# Interface mutations in a nanobody designed against a Rhizobium DUF982 protein

The starting design was a nanobody (VHH) modelled against a largely helical surface of a DUF982 domain-containing protein from Rhizobium.

Target sequence: MIRKSLRNQTYPLTPTELKLCQRAFDAFLVERSAARDSEEAEVAAALIIELYQKGIRDEKQLLLLAKAADGRA

Starting nanobody: QVQLVESGGGLVQPGGSLRLSCAASGFTISNYLMTWVRQAPGKGPEWIAVITPDGQDFRTDSTKGRFTISRDNAKNTLYLQMTSLKPEDTALYYCAKLGGRFLRIDYRGPGTQVTVSS

Predicted complex (target, then binder):
């Protein structure tokens, strides 16, 4: 999912940066009980990559902003 | 009718401080994610900070922790506190309302110019 989002909205990310985004995405899936192949997961993956490229470099902050964009119910 | 109007920019010396204001009308800022963005000539837009409806603030690494977003809900006004200003902070600064599941800019103001020079 994160790799697919890189192809769609890419600036080059290093392997370390990608792993950080992957951790935030995996945490998102757990906290939202979202299926990895869901539309919710696809949107979150794309958003997390974009937020990282906008300068949000912290795993917890990426997760919190992705959750805030997804809504609360 | 949504409107965002920034103020507080100007010419300032390196090392100085400024507080930018963004007065909002037509919507309640505490219901939305709000951001400050800057754009210098010949560069793409840079996000500076984001504040959530519940008051959590997030900083990008663009300013190395020198700038802080805040708001006053009673005045429906967003702020950017800028300290230790450097010439590279010279840019047009604008506030924006984020919306949708991709956090796109729904509305932005015309911006206020900050120029940091001796």
């Amino acid at each position: 999912m994160i790799r697919k989002s890189l192809r769609n909205q890419t600036y080059p990310l290093t392997p370390t940066e990608l792993k950080l985004c992957q951790r935030a995405f995996d945490a998102f899936l757990v906290e939202r009980s979202a299926a990895r192949d869901s539309e919710e997961a696809e949107v979150a993956a794309a958003l997390i990559i974009e937020l990282y490229q906008k300068g949000i470099r912290d795993e917890k902050q990426l997760l919190l902003l992705a959750k805030a964009a997804d809504g609360r119910a | 009718q949504v409107q965002l109007v920034e103020s507080g920019g100007g010419l300032v010396q390196p090392g100085g401080s400024l507080r930018l204001s963004c007065a909002a009308s037509g919507f309640t800022i505490s219901n939305y994610l709000m951001t400050w963005v800057r754009q210098a000539p010949g560069k793409g837009p840079e996000w500076i900070a984001v504040i959530t409806p519940d008051g959590q603030d997030f900083r990008t690494d663009s300013t190395k922790g020198r700038f802080t977003i805040s708001r006053d809900n009673a005045k429906n006004t967003l702020y950017l506190q800028m300290t230790s200003l450097k010439p590279e902070d010279t840019a047009l600064y604008y506030c924006a309302k984020l919306g949708g599941r991709f956090l796109r800019i729904d509305y932005r103001g015309p911006g206020t110019q900050v120029t940091v020079s001796s």

Residues are numbered sequentially along each chain, not by an antibody scheme. In CDR3, F102 lay against target V43 and L103 against target L47 and A69, while the flanking R101 and R104 formed salt bridges with target E39 and E50, respectively. F58 in CDR2 covered target Q61, L64 and L65, and L33 in CDR1 met target A68. In the framework, W47 rested on target L51 and K54, and T60 and D61 engaged the target's G55–R57 loop. All structures and effects on binding come from computation, not experiment.

Each trial was compared with the reference, the best design up to that point.

Trial 1. R101->K in CDR3 was predicted to be neutral and was not retained. Arginine had paired with target E39 and leaned on target V43, whereas lysine only grazed target V43, L47, A69 and D70. That particular salt bridge therefore seemed dispensable when the positive charge remained.

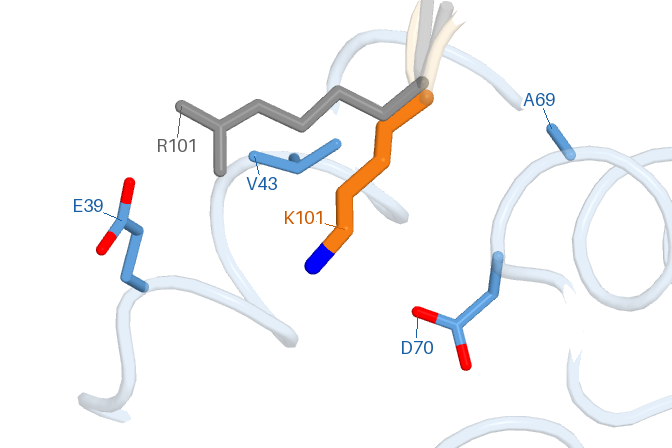
R101->K near target E39, V43, A69 and D70, with the old side chain gray, the new one orange and target residues blue. These views use one predicted model apiece and draw its polar contacts as dashes; the text counts only contacts that most of the models share.

Trial 2. R101->N/L103->V/R104->K ranked far lower. No reliable pose was obtained, so the new contacts were unknown. The mutations removed a charge and shortened three interface side chains in CDR3, but their effects could not be separated.

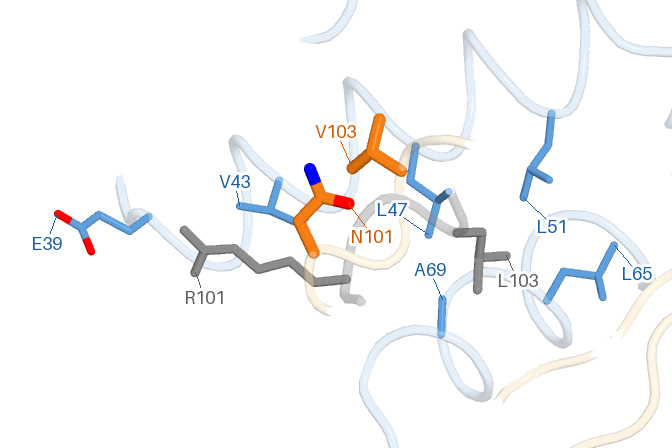
L103->V and R101->N with target E39, V43, L47 and A69.

Trial 3. F102->L was predicted to be beneficial and became the reference. Leucine kept the contact with target V43 and added target L47, although binder L33 lost target A68. A branched aliphatic side chain may fit this nonpolar helix face better than a flat ring.

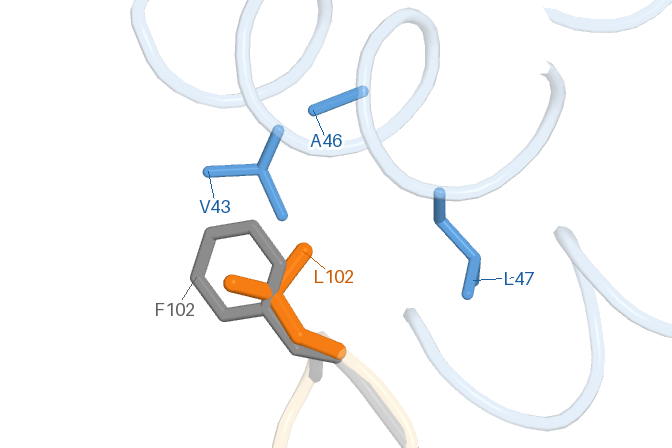
F102->L with target V43, A46 and L47.

Trial 4. With R101->Y, predicted binding was weaker. Tyrosine still met target V43 but could not form the salt bridge to target E39, and binder R104 also lost its bridge to target E50. A new contact between binder L102 and target A46 apparently did not compensate.

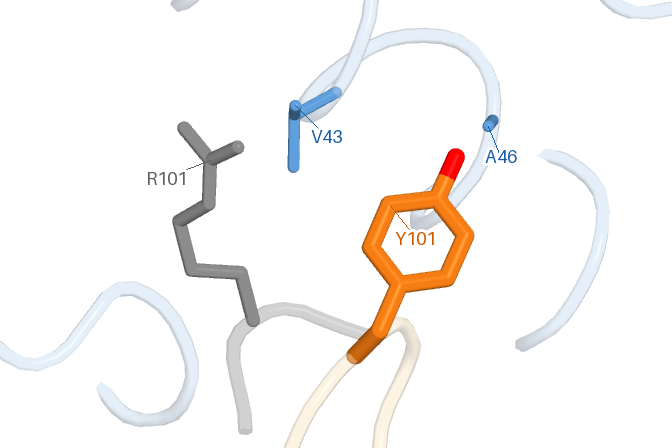
R101->Y with target V43 and A46, the old binder superimposed on the new pose.

Trial 5. Q56->F/F58->H/L102->Y was predicted to be strongly deleterious, and the binder could not be placed reliably. More polar side chains replaced those covering target L64 and L65 in CDR2 and target V43 and L47 in CDR3, possibly disturbing both hydrophobic patches.

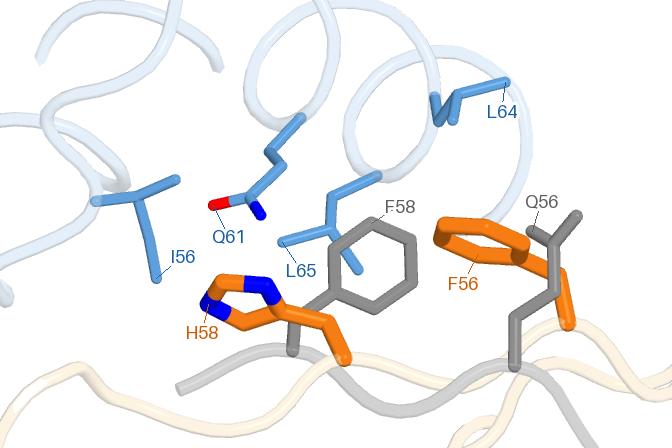
F58->H and Q56->F with target I56, Q61, L64 and L65.

Trial 6. R59->Y/R101->K/L102->I ranked lower. Binder position 59 stayed marginal, K101 made no stable contact, and I102 only brushed target L47. Despite gains elsewhere, including binder V50 on target L65, the loosened hold on target E39, V43 and L47 plausibly accounted for the decline.

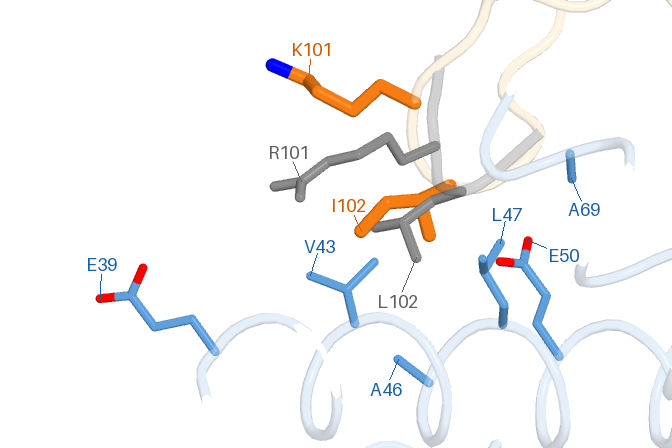
L102->I and R101->K with target E39, V43, A46 and L47.

Trial 7. Predicted binding was much weaker with D57->T/R104->E/I105->E, which gave no dependable pose. Of the original residues, only R104 had held a steady contact, with target E50. Two new glutamates near that acidic residue may have been repelled, although neither was tested alone.

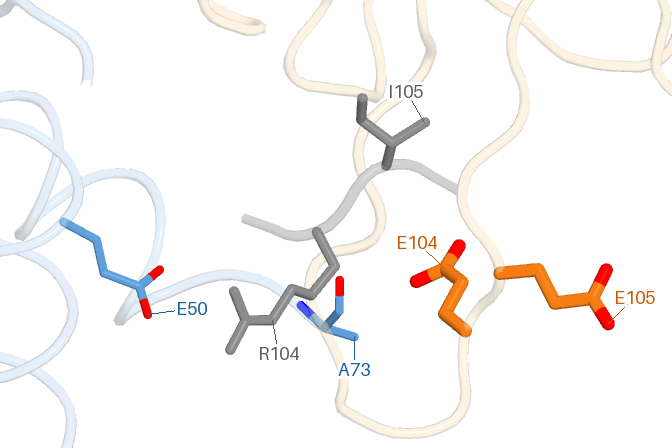
R104->E and I105->E with target E50 and A73, the variant superimposed on the earlier pose.

Trial 8. R101->M was predicted to be deleterious. Methionine preserved the packing against target V43 but gave up the salt bridge to target E39, and no other contact changed. Together with the neutral lysine result, this suggested that positive charge mattered here.

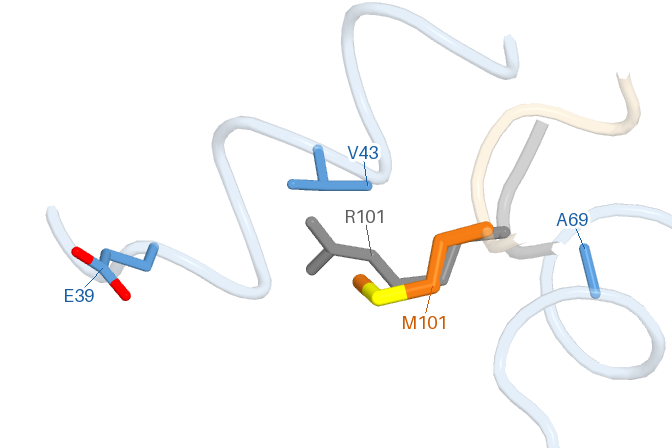
R101->M with target E39, V43 and A69.

Trial 9. F58->Y/R101->L/R104->K ranked far lower, and its placement was uncertain. It replaced both arginines that had paired with target E39 and E50 and added a hydroxyl near target L64 and L65. No single mutation could be blamed.

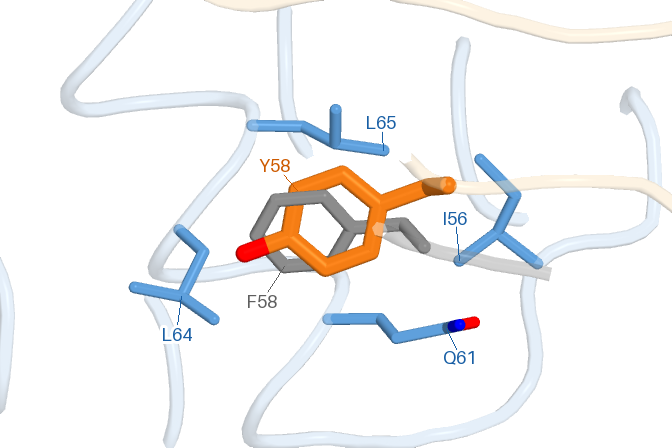
F58->Y with target I56, Q61, L64 and L65.

Trial 10. F58->L weakened predicted binding. Leucine met target Q61, L64 and L65 as phenylalanine had, while binder Q56 gained target L64 and binder T60 lost target I56. These contacts did not readily explain the drop.

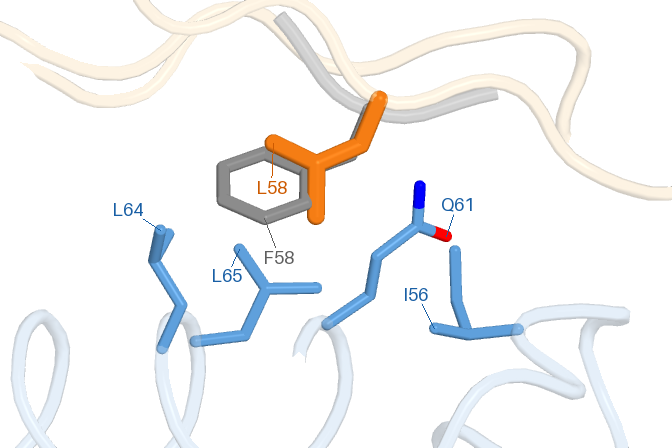
F58->L with target I56, Q61, L64 and L65.

Trial 11. R104->H ranked about level with the reference, which was kept. Histidine made no stable contact, both salt bridges to target E39 and E50 disappeared, and binder L103 lost target A69. New packing of binder L33 on target A68 and A69, and of binder V50 on target L65, may have offset these losses.

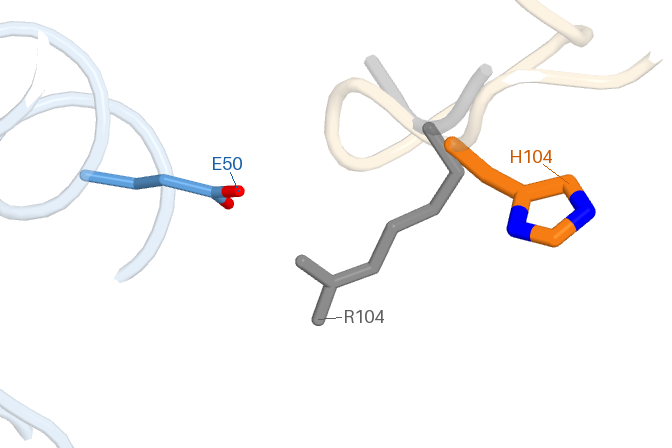
R104->H with target E50.

Trial 12. L103->F was predicted to be strongly deleterious. The ring lay against target L51, K54 and L65 instead of L47 and A69, and binder L102 also lost target L47. The site occupied by leucine appeared unable to accept the larger side chain without rearrangement.

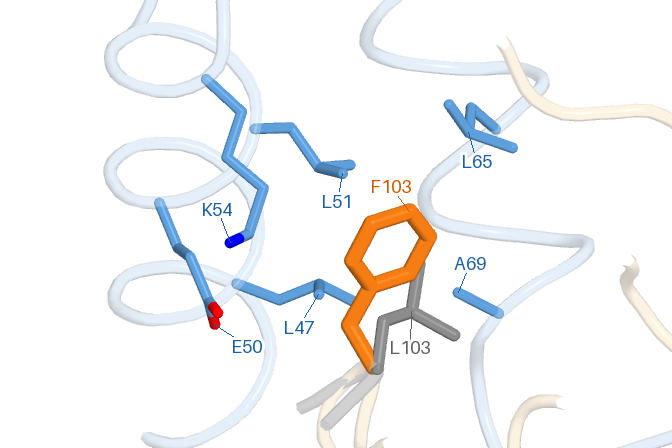
L103->F with target L47, L51, K54, L65 and A69.

Trial 13. R101->H ranked lower. Histidine, shorter and mostly uncharged, lost the bridge to target E39 and only skimmed target V43. This again fitted a preference for a cation at binder position 101.

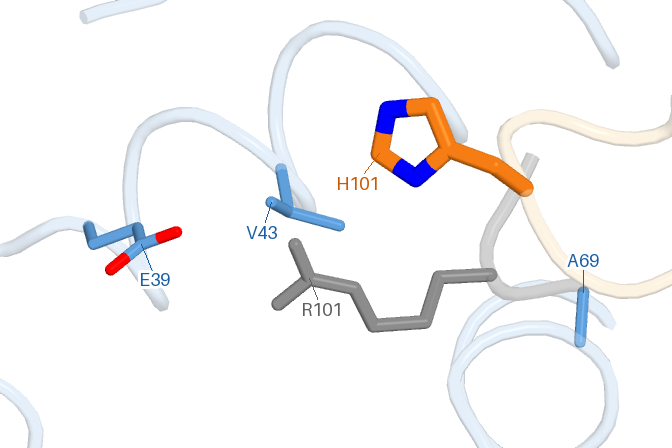
R101->H with target E39, V43 and A69.

Trial 14. With T52->I in CDR2, predicted binding was stronger, and the mutation joined F102->L in the reference. Threonine had scarcely reached target L65 and A68. Isoleucine settled against target A68, and binder L33 regained that contact too. The larger, nonpolar side chain probably covered the small alanine more fully.

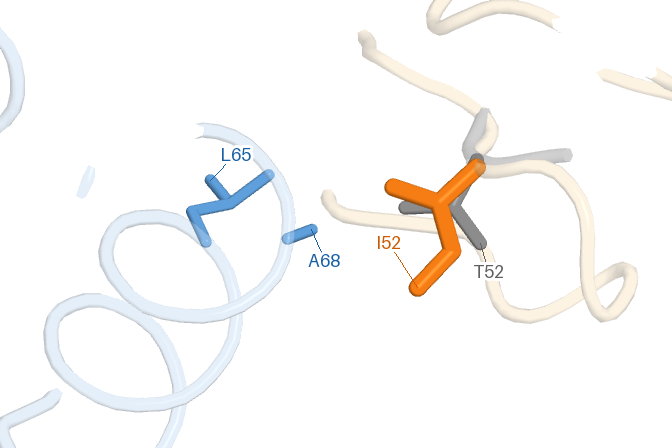
T52->I with target L65 and A68.

Trial 15. L103->Y ranked far lower. Tyrosine kept target L47 and A69, added target L51 and L65, and hydrogen-bonded to the target backbone at L65 and A69. Binder R101 also gained a salt bridge to target D70. The added contacts did not explain the result, but as with phenylalanine, ring bulk may have strained the fit.

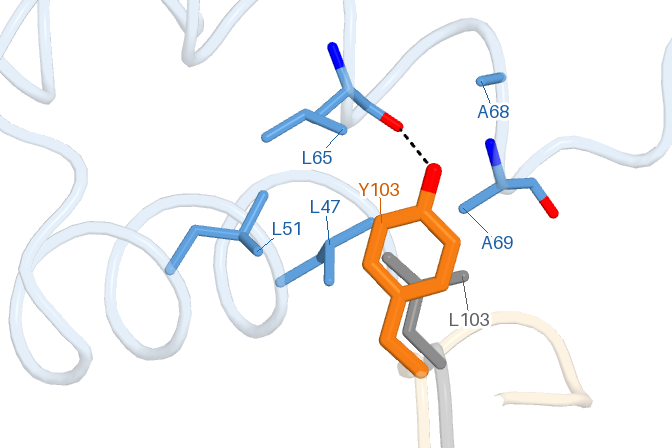
L103->Y with target L47, L51, L65, A68 and A69.

Trial 16. D57->T/F58->V/G99->S was predicted to be beneficial, and all three mutations were carried forward. V58 retained target Q61 and L65 and exchanged target L64 for I56, while binder I52 and Q56 took up target L64. Binder positions 57 and 99 made no stable contact before or after. Repacking of CDR2 was a plausible cause, but changes in charge or loop conformation could also have contributed.

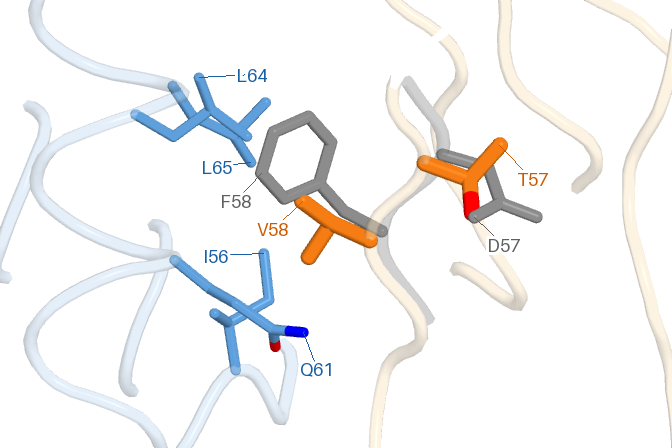
F58->V and D57->T with target I56, Q61, L64 and L65.

Trial 17. L33->G/L102->Y/L103->Q made predicted binding much weaker. G33 no longer reached target A68, Y102 kept target V43 but lost L47, and Q103 placed a polar amide against target L47 and A69. Losing three leucines probably eroded the hydrophobic interface, in unknown shares.

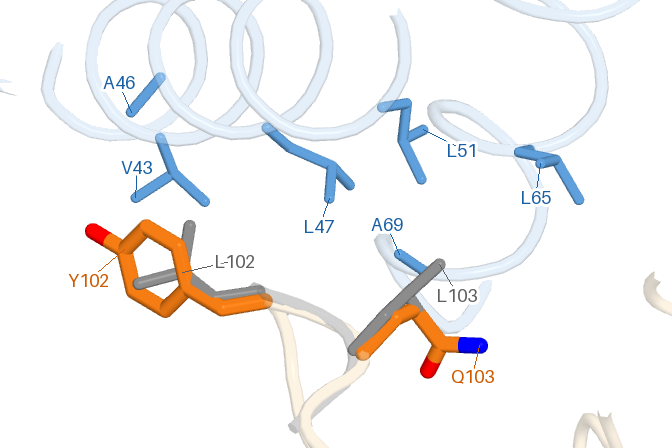
L103->Q and L102->Y with target V43, L47, L65 and A69.

Trial 18. Q56->M/T57->N/R101->Y was predicted to be strongly deleterious and yielded no trustworthy pose. Binder Q56 had contacted target L64, and R101 had contacted target E39 and V43. R101->Y had already ranked lower alone and probably contributed, but the role of the CDR2 mutations was unresolved.

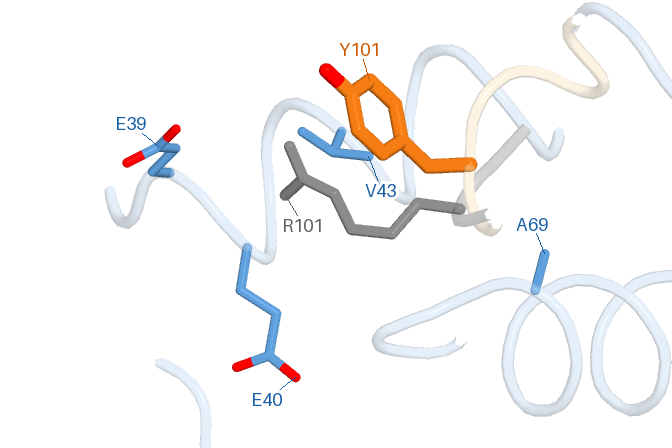
R101->Y with target E39, E40, V43 and A69.

The best design overall came from trial 16 and carried T52->I/D57->T/F58->V/G99->S/F102->L. It ranked far higher than the start, and its interface was predicted with confidence.

Final nanobody: QVQLVESGGGLVQPGGSLRLSCAASGFTISNYLMTWVRQAPGKGPEWIAVIIPDGQTVRTDSTKGRFTISRDNAKNTLYLQMTSLKPEDTALYYCAKLSGRLLRIDYRGPGTQVTVSS

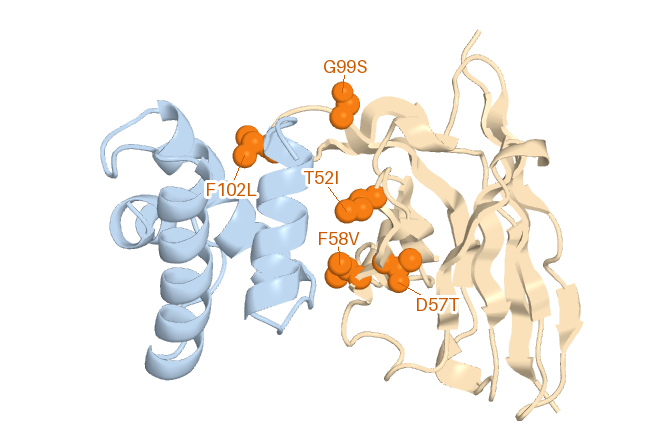
The final complex, with the target pale blue, the binder pale orange and side chains that differ from the start as orange spheres.

The predictions favored aliphatic side chains against the target's nonpolar helical surface. In CDR3, this meant leucine at 102 for target V43 and L47, and leucine at 103 for target L47 and A69. Isoleucine at binder position 52 covered target L64 and A68, alongside binder L33, V50 and Q56. Position 58 carried a hydrophobic group against target L65, but smaller was not simply better: leucine ranked below phenylalanine, and valine was favored only as tested, together with T57 and S99.

Around this core, the predictions favored a positive charge at binder position 101, near target E39, while position 104 tolerated histidine in place of arginine. Framework W47, T60 and D61 remained against target K54, G55 and R57, with D61 supplying a backbone hydrogen bond and a salt bridge, but were never varied. The changes to avoid, by these predictions, were aromatic rings at binder position 103, uncharged residues at 101, and simultaneous replacement of several CDR3 contact residues.